The target is a putative amidase domain-containing protein from Bacilli.

Target sequence: MPTYNRMAAVAYANRWWDSFNPEYPVFRDDCTNFISQCLRAGGAPMRGAPNRGQGWWMIGQPERWSYSWSVAHSLRWYLETSTQGLRATRVSSASELQLGDVIFYDFTGDGRIDHSTIVTRIEQGVPYVNAHTSNSSDRIYTYEDSSAYTPNMQYYYYHIEDEF

Starting nanobody, numbered sequentially like the target: QVQLQESGGGLVQPGGSLRLSCAASGSVSSIFMMGWYRQAPGKQREQVATIRRNGRINYADSVKGRFTISRDNAKNTVYLQMNSLKPEDTAVYYCNALFEANEDYYAHSWGQGTQVTVSS

The predicted pose of the binder on its target:
Amino acid sequence: MPTYNRMAAVAYANRWWDSFNPEYPVFRDDCTNFISQCLRAGGAPMRGAPNRGQGWWMIGQPERWSYSWSVAHSLRWYLETSTQGLRATRVSSASELQLGDVIFYDFTGDGRIDHSTIVTRIEQGVPYVNAHTSNSSDRIYTYEDSSAYTPNMQYYYYHIEDEF
Amino acid sequence: QVQLQESGGGLVQPGGSLRLSCAASGSVSSIFMMGWYRQAPGKQREQVATIRRNGRINYADSVKGRFTISRDNAKNTVYLQMNSLKPEDTAVYYCNALFEANEDYYAHSWGQGTQVTVSS
């Protein structure tokens, strides 16, 4: 069975957190595109092309992608509902996350996902993450030092399934 | 919709200097970022130096302090001044532009590549 290569995803996140991989387009809000690239580097299979509303995919000729590839809210929804390929289980606390897992952020608590990150290090149950847009490496997952942080911050933790 | 023309490569001795130029044409107002990538034989292409529309500059750790990127907005040209060159800098250097392909994303445009060889 093909398996999620968490170390490859982490290696990708550490290589590209402050730059752009030329094999992919760059978005004005790039955080989800970056996470999708990390998941792809970990071996996650693309599905659903060419329907932008279905699956999780990106193709380079011509450049096209699903909403879930590039939009944080859409990727979170795909992870909630997927039964094939890239799949995840929502967990209730950060301490349940493993390397290569994903966190979504609702900075204001209004139900809209504003940001996404990938776990690249865990220290005593505390995840540290990498991200694009406000490029971050080895940042504590809480984002409490972000100018976007509010007391209403909501975190959504997703454990990426080991088997596709 | 953005075309790039590179120049300035060549052969140089260790410790020497070269200056690369990259002129952009076409939809130049759509350019978000320009810069340089390089690829040595048997290695993956790596980002060397970039300059964004707002003037923010990024350098790879391996070239910091030795390479300087600059921009002439009137000519739509970026330059890479490469000083204190080492054999490890030997590669094909590609100019790159990220330009607005639509309202949501940027696409890459590439120059043809210019060889830089650092050898005694």
């Amino acid at each position: 069975m093909p398996t999620y290569n968490r170390m490859a995803a982490v290696a990708y996140a550490n290589r590209w957190w402050d730059s752009f991989n030329p094999e992919y387009p760059v978005f004005r809000d790039d955080c989800t595109n970056f996470i999708s690239q990390c998941l792809r580097a970990g071996g996650a299979p693309m599905r659903g092309a060419p329907n932008r509303g279905q699956g999780w995919w990106m193709i380079g000729q011509p450049e096209r992608w699903s909403y879930s590839w590039s939009v944080a809210h859409s990727l979170r929804w795909y992870l909630e509902t997927s039964t094939q390929g890239l799949r995840a289980t929502r967990v209730s606390s950060a301490s349940e996350l493993q390397l290569g897992d994903v966190i979504f952020y609702d900075f204001t608590g209004d139900g809209r996902i504003d940001h996404s990150t990938i776990v690249t290090r865990i220290e005593q149950g505390v995840p540290y993450v990498n991200a694009h847009t406000s490029n971050s490496s080895d940042r504590i997952y809480t984002y409490e030092d972000s100018s976007a942080y509010t007391p209403n911050m909501q975190y959504y933790y997703y454990h990426i399934e080991d088997e596709f | 919709q953005v075309q790039l023309q590179e120049s300035g490569g060549g052969l140089v001795q260790p410790g020497g200097s070269l200056r690369l130029s990259c002129a952009a044409s076409g939809s130049v107002s759509s350019i978000f970022m320009m810069g340089w990538y390089r690829q040595a034989p048997g290695k993956q292409r790596e980002q060397v130096a970039t300059i964004r529309r707002n003037g923010r500059i990024n350098y790879a750790d391996s070239v910091k302090g030795r390479f300087t990127i600059s921009r002439d907005n009137a000519k739509n040209t970026v330059y890479l001044q490469m000083n204190s060159l080492k054999p490890e800098d030997t590669a094909v250097y590609y100019c790159n532009a990220l330009f607005e392909a639509n309202e949501d994303y940027y696409a890459h445009s590439w120059g043809q590549g210019t060889q830089v060889t650092v050898s005694s």

Every structure and every effect on binding described here comes from computation, not experiment.

Trial 1. Does the nanobody with R52→K in CDR2 and L98→F in CDR3 retain less affinity than the starting design?

Prediction: Yes, far less. Both original residues rest against target F20, and L98 also touches V26. The variant cannot be placed reliably on the target, and neither substitution can be blamed alone. The starting design remains the working design.

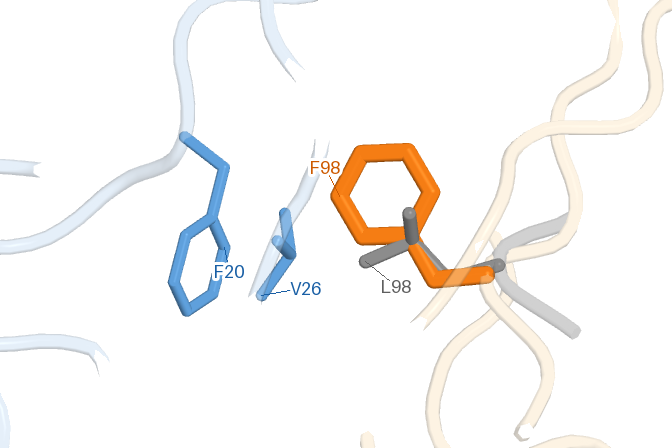
L98→F beside target F20 and V26, with the old side chain gray, the new one orange and target residues blue. The close-ups each come from a single predicted structure, whose polar contacts are dashed; the text counts only contacts that most of the models share.

Trial 2. What would you expect A107→E in CDR3 to do to binding strength?

Prediction: Probably nothing. Alanine only grazes target E63, and glutamate finds no lasting partner, suggesting a peripheral position. The substitution is not kept.

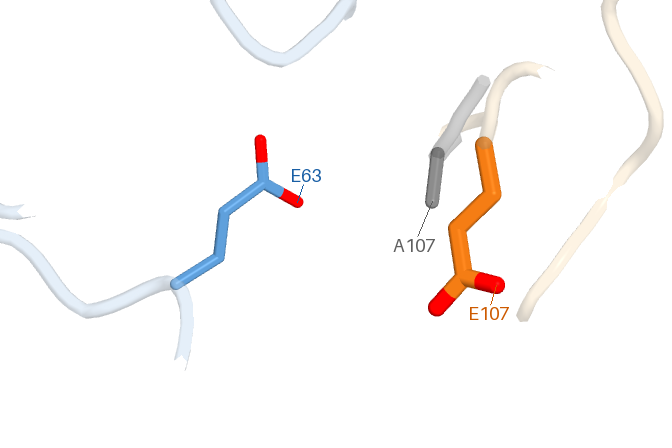
A107→E with target E63.

Trial 3. Is D104→T in CDR3 an improvement on the working design?

Prediction: No, it is roughly equal. Threonine keeps the backbone-to-backbone hydrogen bond with target R28 and adds contact with F27, to no clear benefit. D104 stays.

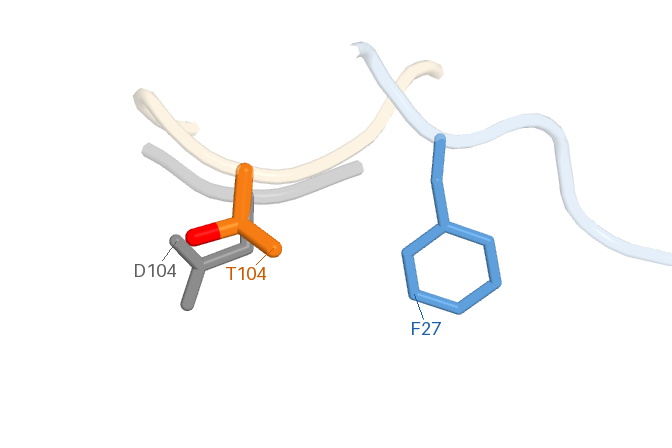
D104→T with target F27.

Trial 4. Would L98→M in CDR3 hurt how the nanobody sticks to the target?

Prediction: Yes, badly. Leucine lies against target F20 and V26, whereas methionine leaves no trustworthy model of the complex. Both are hydrophobic, so leucine's compact, branched shape probably matters. L98 stays.

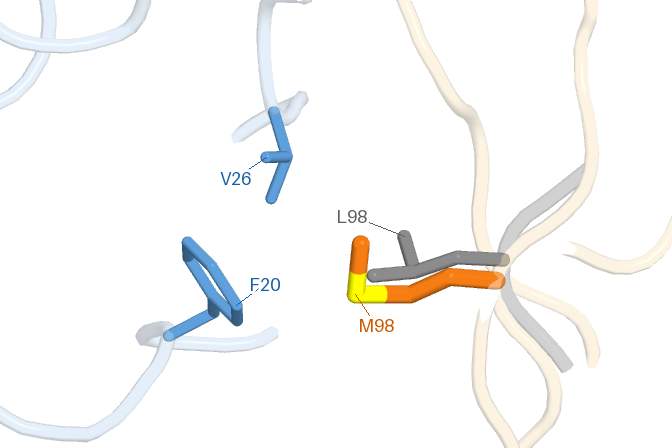
L98→M with target F20 and V26.

Trial 5. Does the CDR3 variant D104→F bind more tightly or more loosely than the working design?

Prediction: Neither; it binds about as well. The hydrogen bond to target R28 survives, as it needs only main-chain atoms. Binder H108 loses its bond to target Y24 at no evident cost. D104 stays.

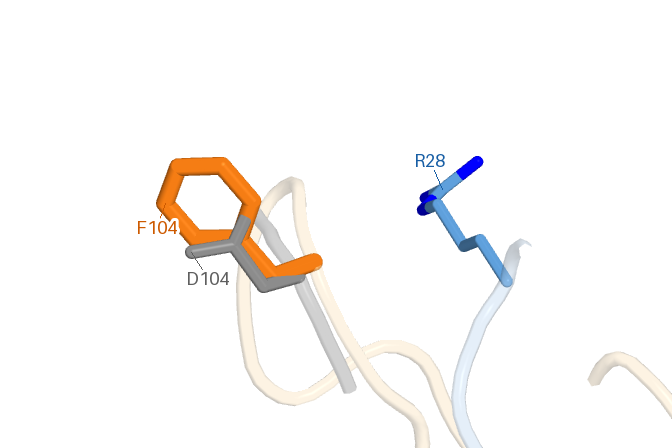
D104→F with target R28.

Trial 6. Does the CDR3 variant Y105→D retain less affinity than the working design?

Prediction: Yes, less. Tyrosine covers target P25, F27 and W65. Aspartate keeps only F27 and brings a negative charge close to target E63, while binder E100 loses its salt bridge to target R28. Lost hydrophobic contact and charge repulsion probably both contribute. Y105 stays.

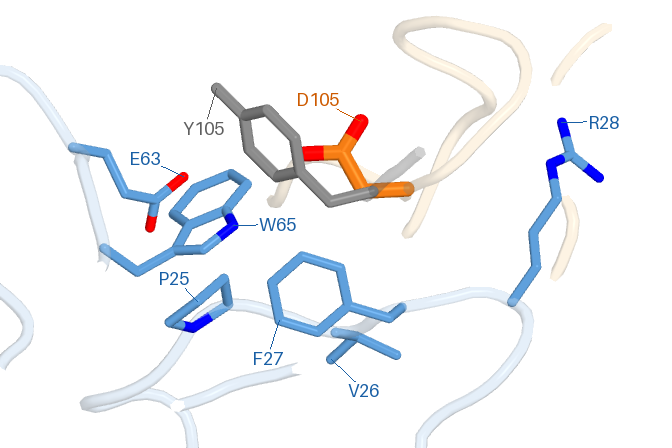
Y105→D among target P25, F27, E63 and W65.

Trial 7. What would you expect from M33→Y in CDR1 together with Y105→F in CDR3?

Prediction: Much weaker binding. M33 originally touches target F20, and Y105 the patch around F27, but the variant has no dependable placement. A ring at position 33 might crowd F20, though the two effects cannot be separated. Neither substitution is kept.

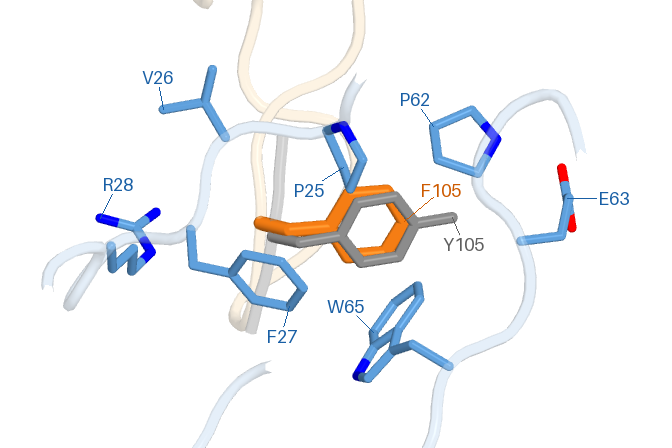
Y105→F among target P25, F27, E63 and W65.

Trial 8. Is M33→V with Y105→V, at those same positions, an improvement on the working design?

Prediction: No, a step backward. V33 no longer reaches target F20, and V105 holds F27 and W65 but misses P25. Valine may be too short at either site or both. The pair is dropped.

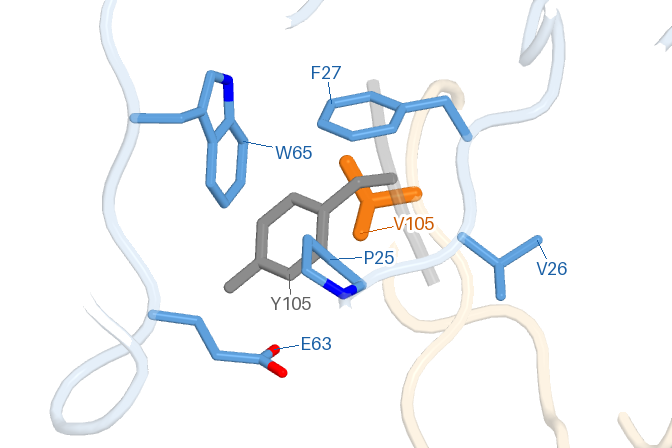
Y105→V among target P25, F27 and W65.

Trial 9. Would Y106→S in CDR3 hurt binding?

Prediction: Yes, severely. Tyrosine lies along target V26, F27 and R28, pairs its backbone with that of V26 and hydrogen-bonds to R28. With serine, no credible complex emerges. Serine could still offer the backbone bond, so the large ring seems to be what is missed. Y106 stays.

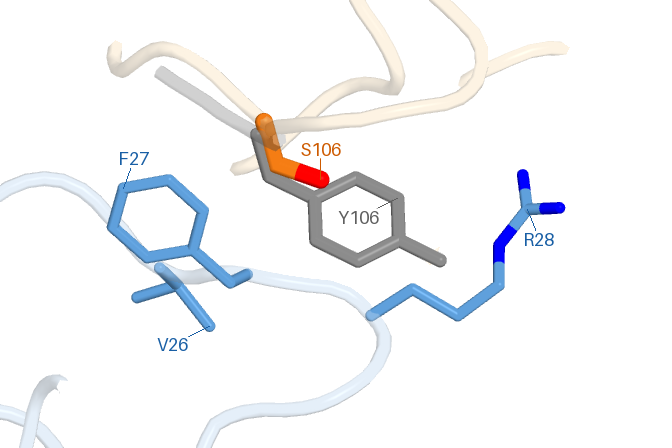
Y106→S with target V26, F27 and R28.

Trial 10. With E100→D and D104→N in CDR3, does the nanobody bind more tightly or more loosely?

Prediction: Neither; about as well. The shorter acid at 100 still forms a salt bridge with target R28, and N104 preserves the backbone bond to that residue. The working design is unchanged.

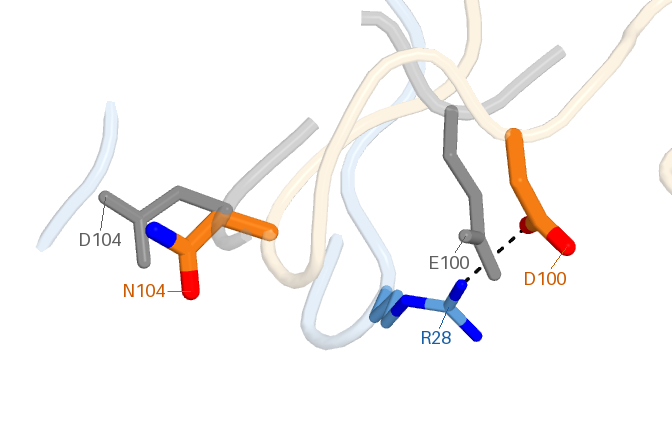
E100→D and D104→N with target R28.

Trial 11. Does the CDR3 variant H108→R retain less affinity than the working design?

Prediction: No, it holds more. Histidine touches target P22 and hydrogen-bonds to the Y24 backbone. Arginine keeps P22 and bonds to the N21 backbone instead; its reach and hydrogen-bond donors plausibly suit this loop's carbonyls. Binder N102 gains a backbone bond to target R28, although L98 slips off target F20 and Y105 off P25. R108 enters the working design.

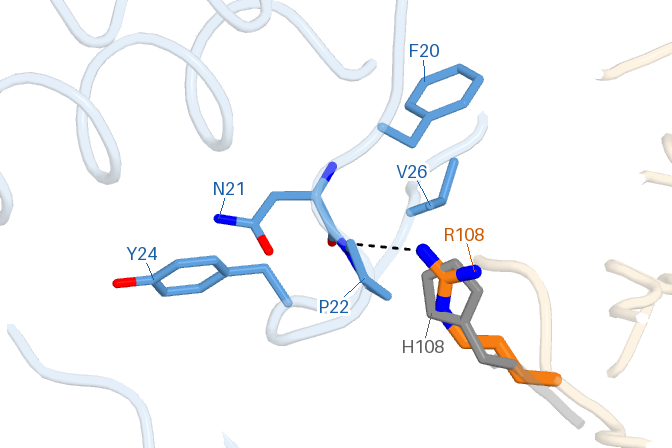
H108→R with target N21, P22 and Y24.

Trial 12. What would you expect R56→L in CDR2 with Y105→L in CDR3 to do to binding strength?

Prediction: Probably strengthen it. R56 only brushes target N135, and L56 makes no persistent contact. Where Y105 now touches target F27 and W65, leucine also reaches P25 and E63. Binder L98 regains target F20, and binder D104 meets target W65. The contacts point to a better hydrophobic fit at 105, but that substitution is not isolated. Both are carried forward.

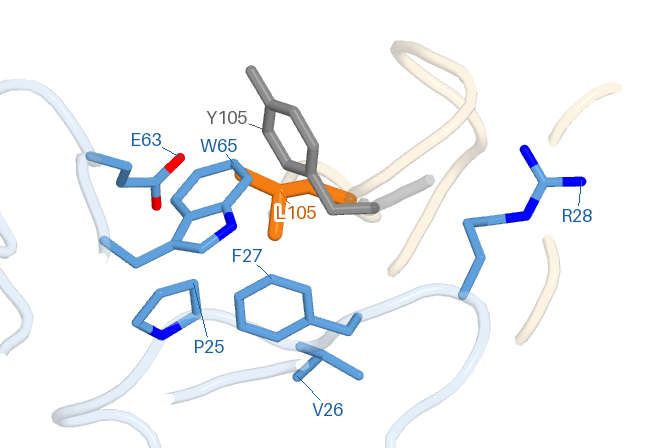
Y105→L among target P25, F27, E63 and W65.

Trial 13. Is D104→L in CDR3 an improvement on the working design?

Prediction: No, roughly equal. The backbone bond to target R28 persists once more. Losing this position's contact with target W65, and binder L105's with target P25 and E63, has little apparent cost. D104 stays.

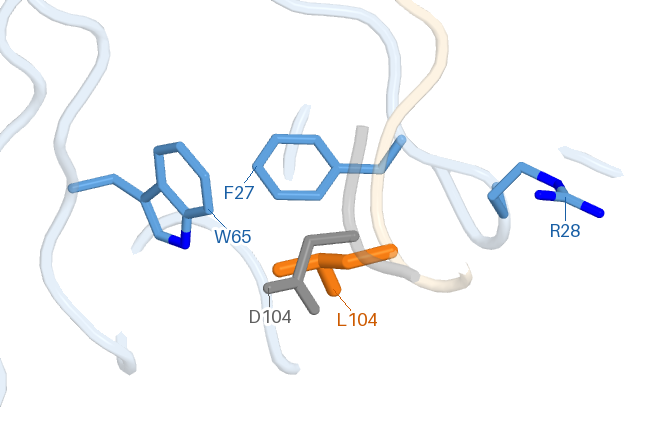
D104→L with target F27, R28 and W65.

Trial 14. Would N58→K in CDR2 with L105→F in CDR3 hurt binding?

Prediction: Yes, it should. N58 hydrogen-bonds to target D18, including its backbone, while lysine merely touches D18 and forms no salt bridge despite its charge. F105 retains target F27 and W65 but gives up P25 and E63. Either change could be responsible, and neither is kept.

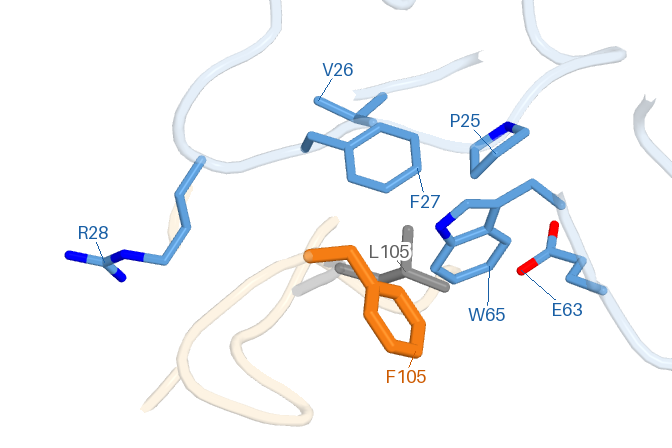
L105→F among target P25, F27, E63 and W65.

Trial 15. Does the CDR3 variant E100→M bind more tightly or more loosely than the working design?

Prediction: More loosely. Methionine still lies against target R28 but cannot form glutamate's salt bridge, and binder D104 and L105 also shed contacts. Since aspartate is tolerated in trial 10, the negative charge appears to be what counts. E100 stays.

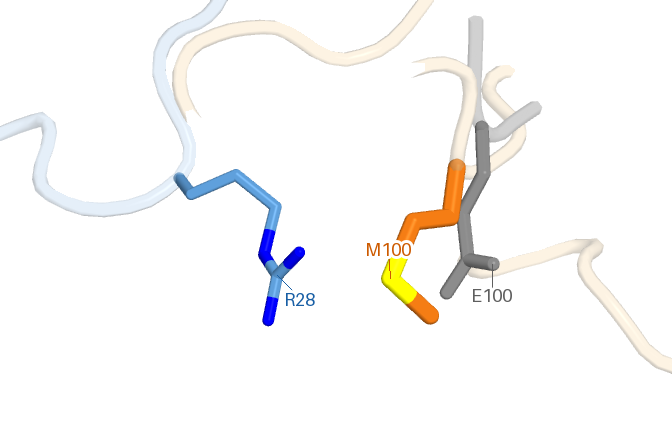
E100→M with target R28.

Trial 16. With L56→R and N58→H in CDR2, does the nanobody retain less affinity than the working design?

Prediction: No, it holds more. Unlike leucine, the restored R56 engages the target, forming a salt bridge with D18. H58 trades asparagine's hydrogen bonds to D18 for close contact with D18 and S19. Binder R52 gains a salt bridge to target D18 and a hydrogen bond to N135. R56 lacks its bridge earlier, alongside N58, so histidine may help the arginines reach the acid. Both substitutions are carried forward.

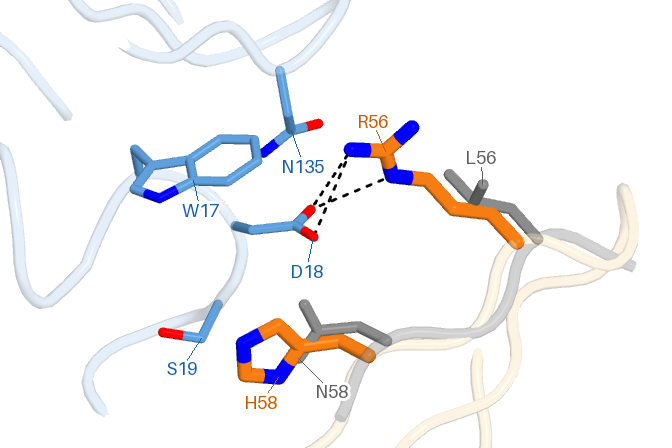
L56→R and N58→H with target D18, S19 and N135.

Trial 17. What would you expect from F32→L in CDR1 together with R108→H in CDR3?

Prediction: Much weaker binding. F32 leans on target F20, a contact leucine does not sustain. R108, by now hydrogen-bonded to the target's Y24 backbone, gives way to a histidine that only skims the loop. Binder Q47 and R52 also lose hydrogen bonds. The result agrees with trial 11's preference for arginine, but F32→L may share the blame. Neither is kept.

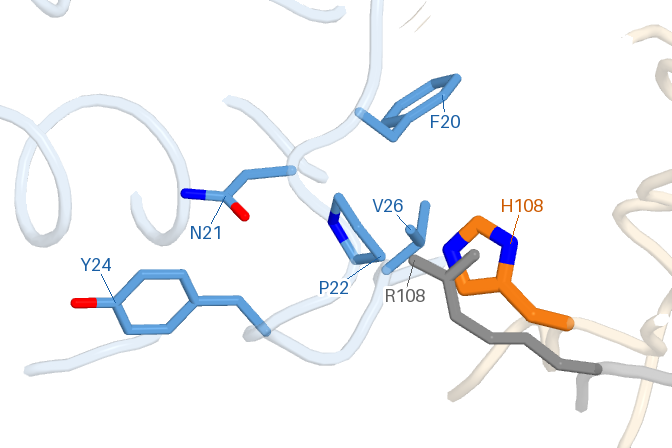
R108→H with target F20, P22, Y24 and V26.

The best design overall comes from trial 16 and carries N58→H, Y105→L and H108→R. It is predicted to bind far better than the starting nanobody, with moderate confidence in the modelled interface.

Final sequence: QVQLQESGGGLVQPGGSLRLSCAASGSVSSIFMMGWYRQAPGKQREQVATIRRNGRIHYADSVKGRFTISRDNAKNTVYLQMNSLKPEDTAVYYCNALFEANEDLYARSWGQGTQVTVSS

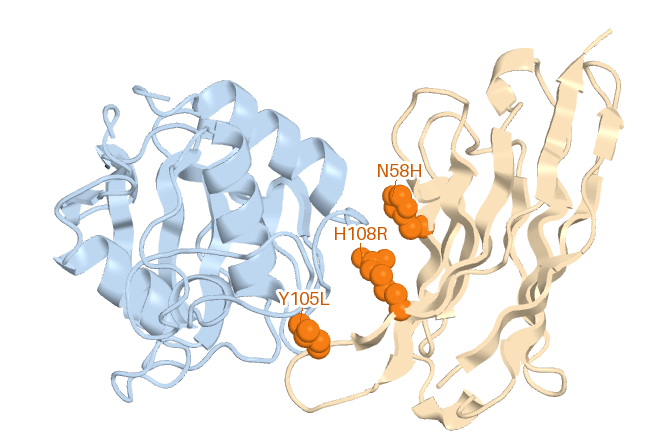
The whole final complex, with the target pale blue, the nanobody pale orange and side chains that differ from the start as orange spheres.

The predictions favor a binder that follows the target's loop from D18 to R28. They favor hydrophobic side chains around target F20, supplied by binder F32, M33 and L98, with leucine at 98 also meeting V26. Framework Y37 and Q47 hydrogen-bond to the F20 backbone, and Y37 and W110 cover target P22. Binder position 106 calls for a large side chain, here tyrosine, along target V26 to R28, and the best designs place leucine at 105 against target P25, F27 and W65.

Among polar contacts, the predictions favor an acid at binder position 100 for target R28, arginine at 108 for the loop's backbone, and arginines at 52 and 56, accompanied by H58, for target D18. Binder position 104 works through its backbone and accepts varied side chains, while 107 tolerates glutamate. The changes to avoid are methionine at 98, an uncharged residue at 100, an acid at 105 near target E63 and a small residue at 106. Replacing F32 or M33 also looks risky, though each is tested only alongside another substitution.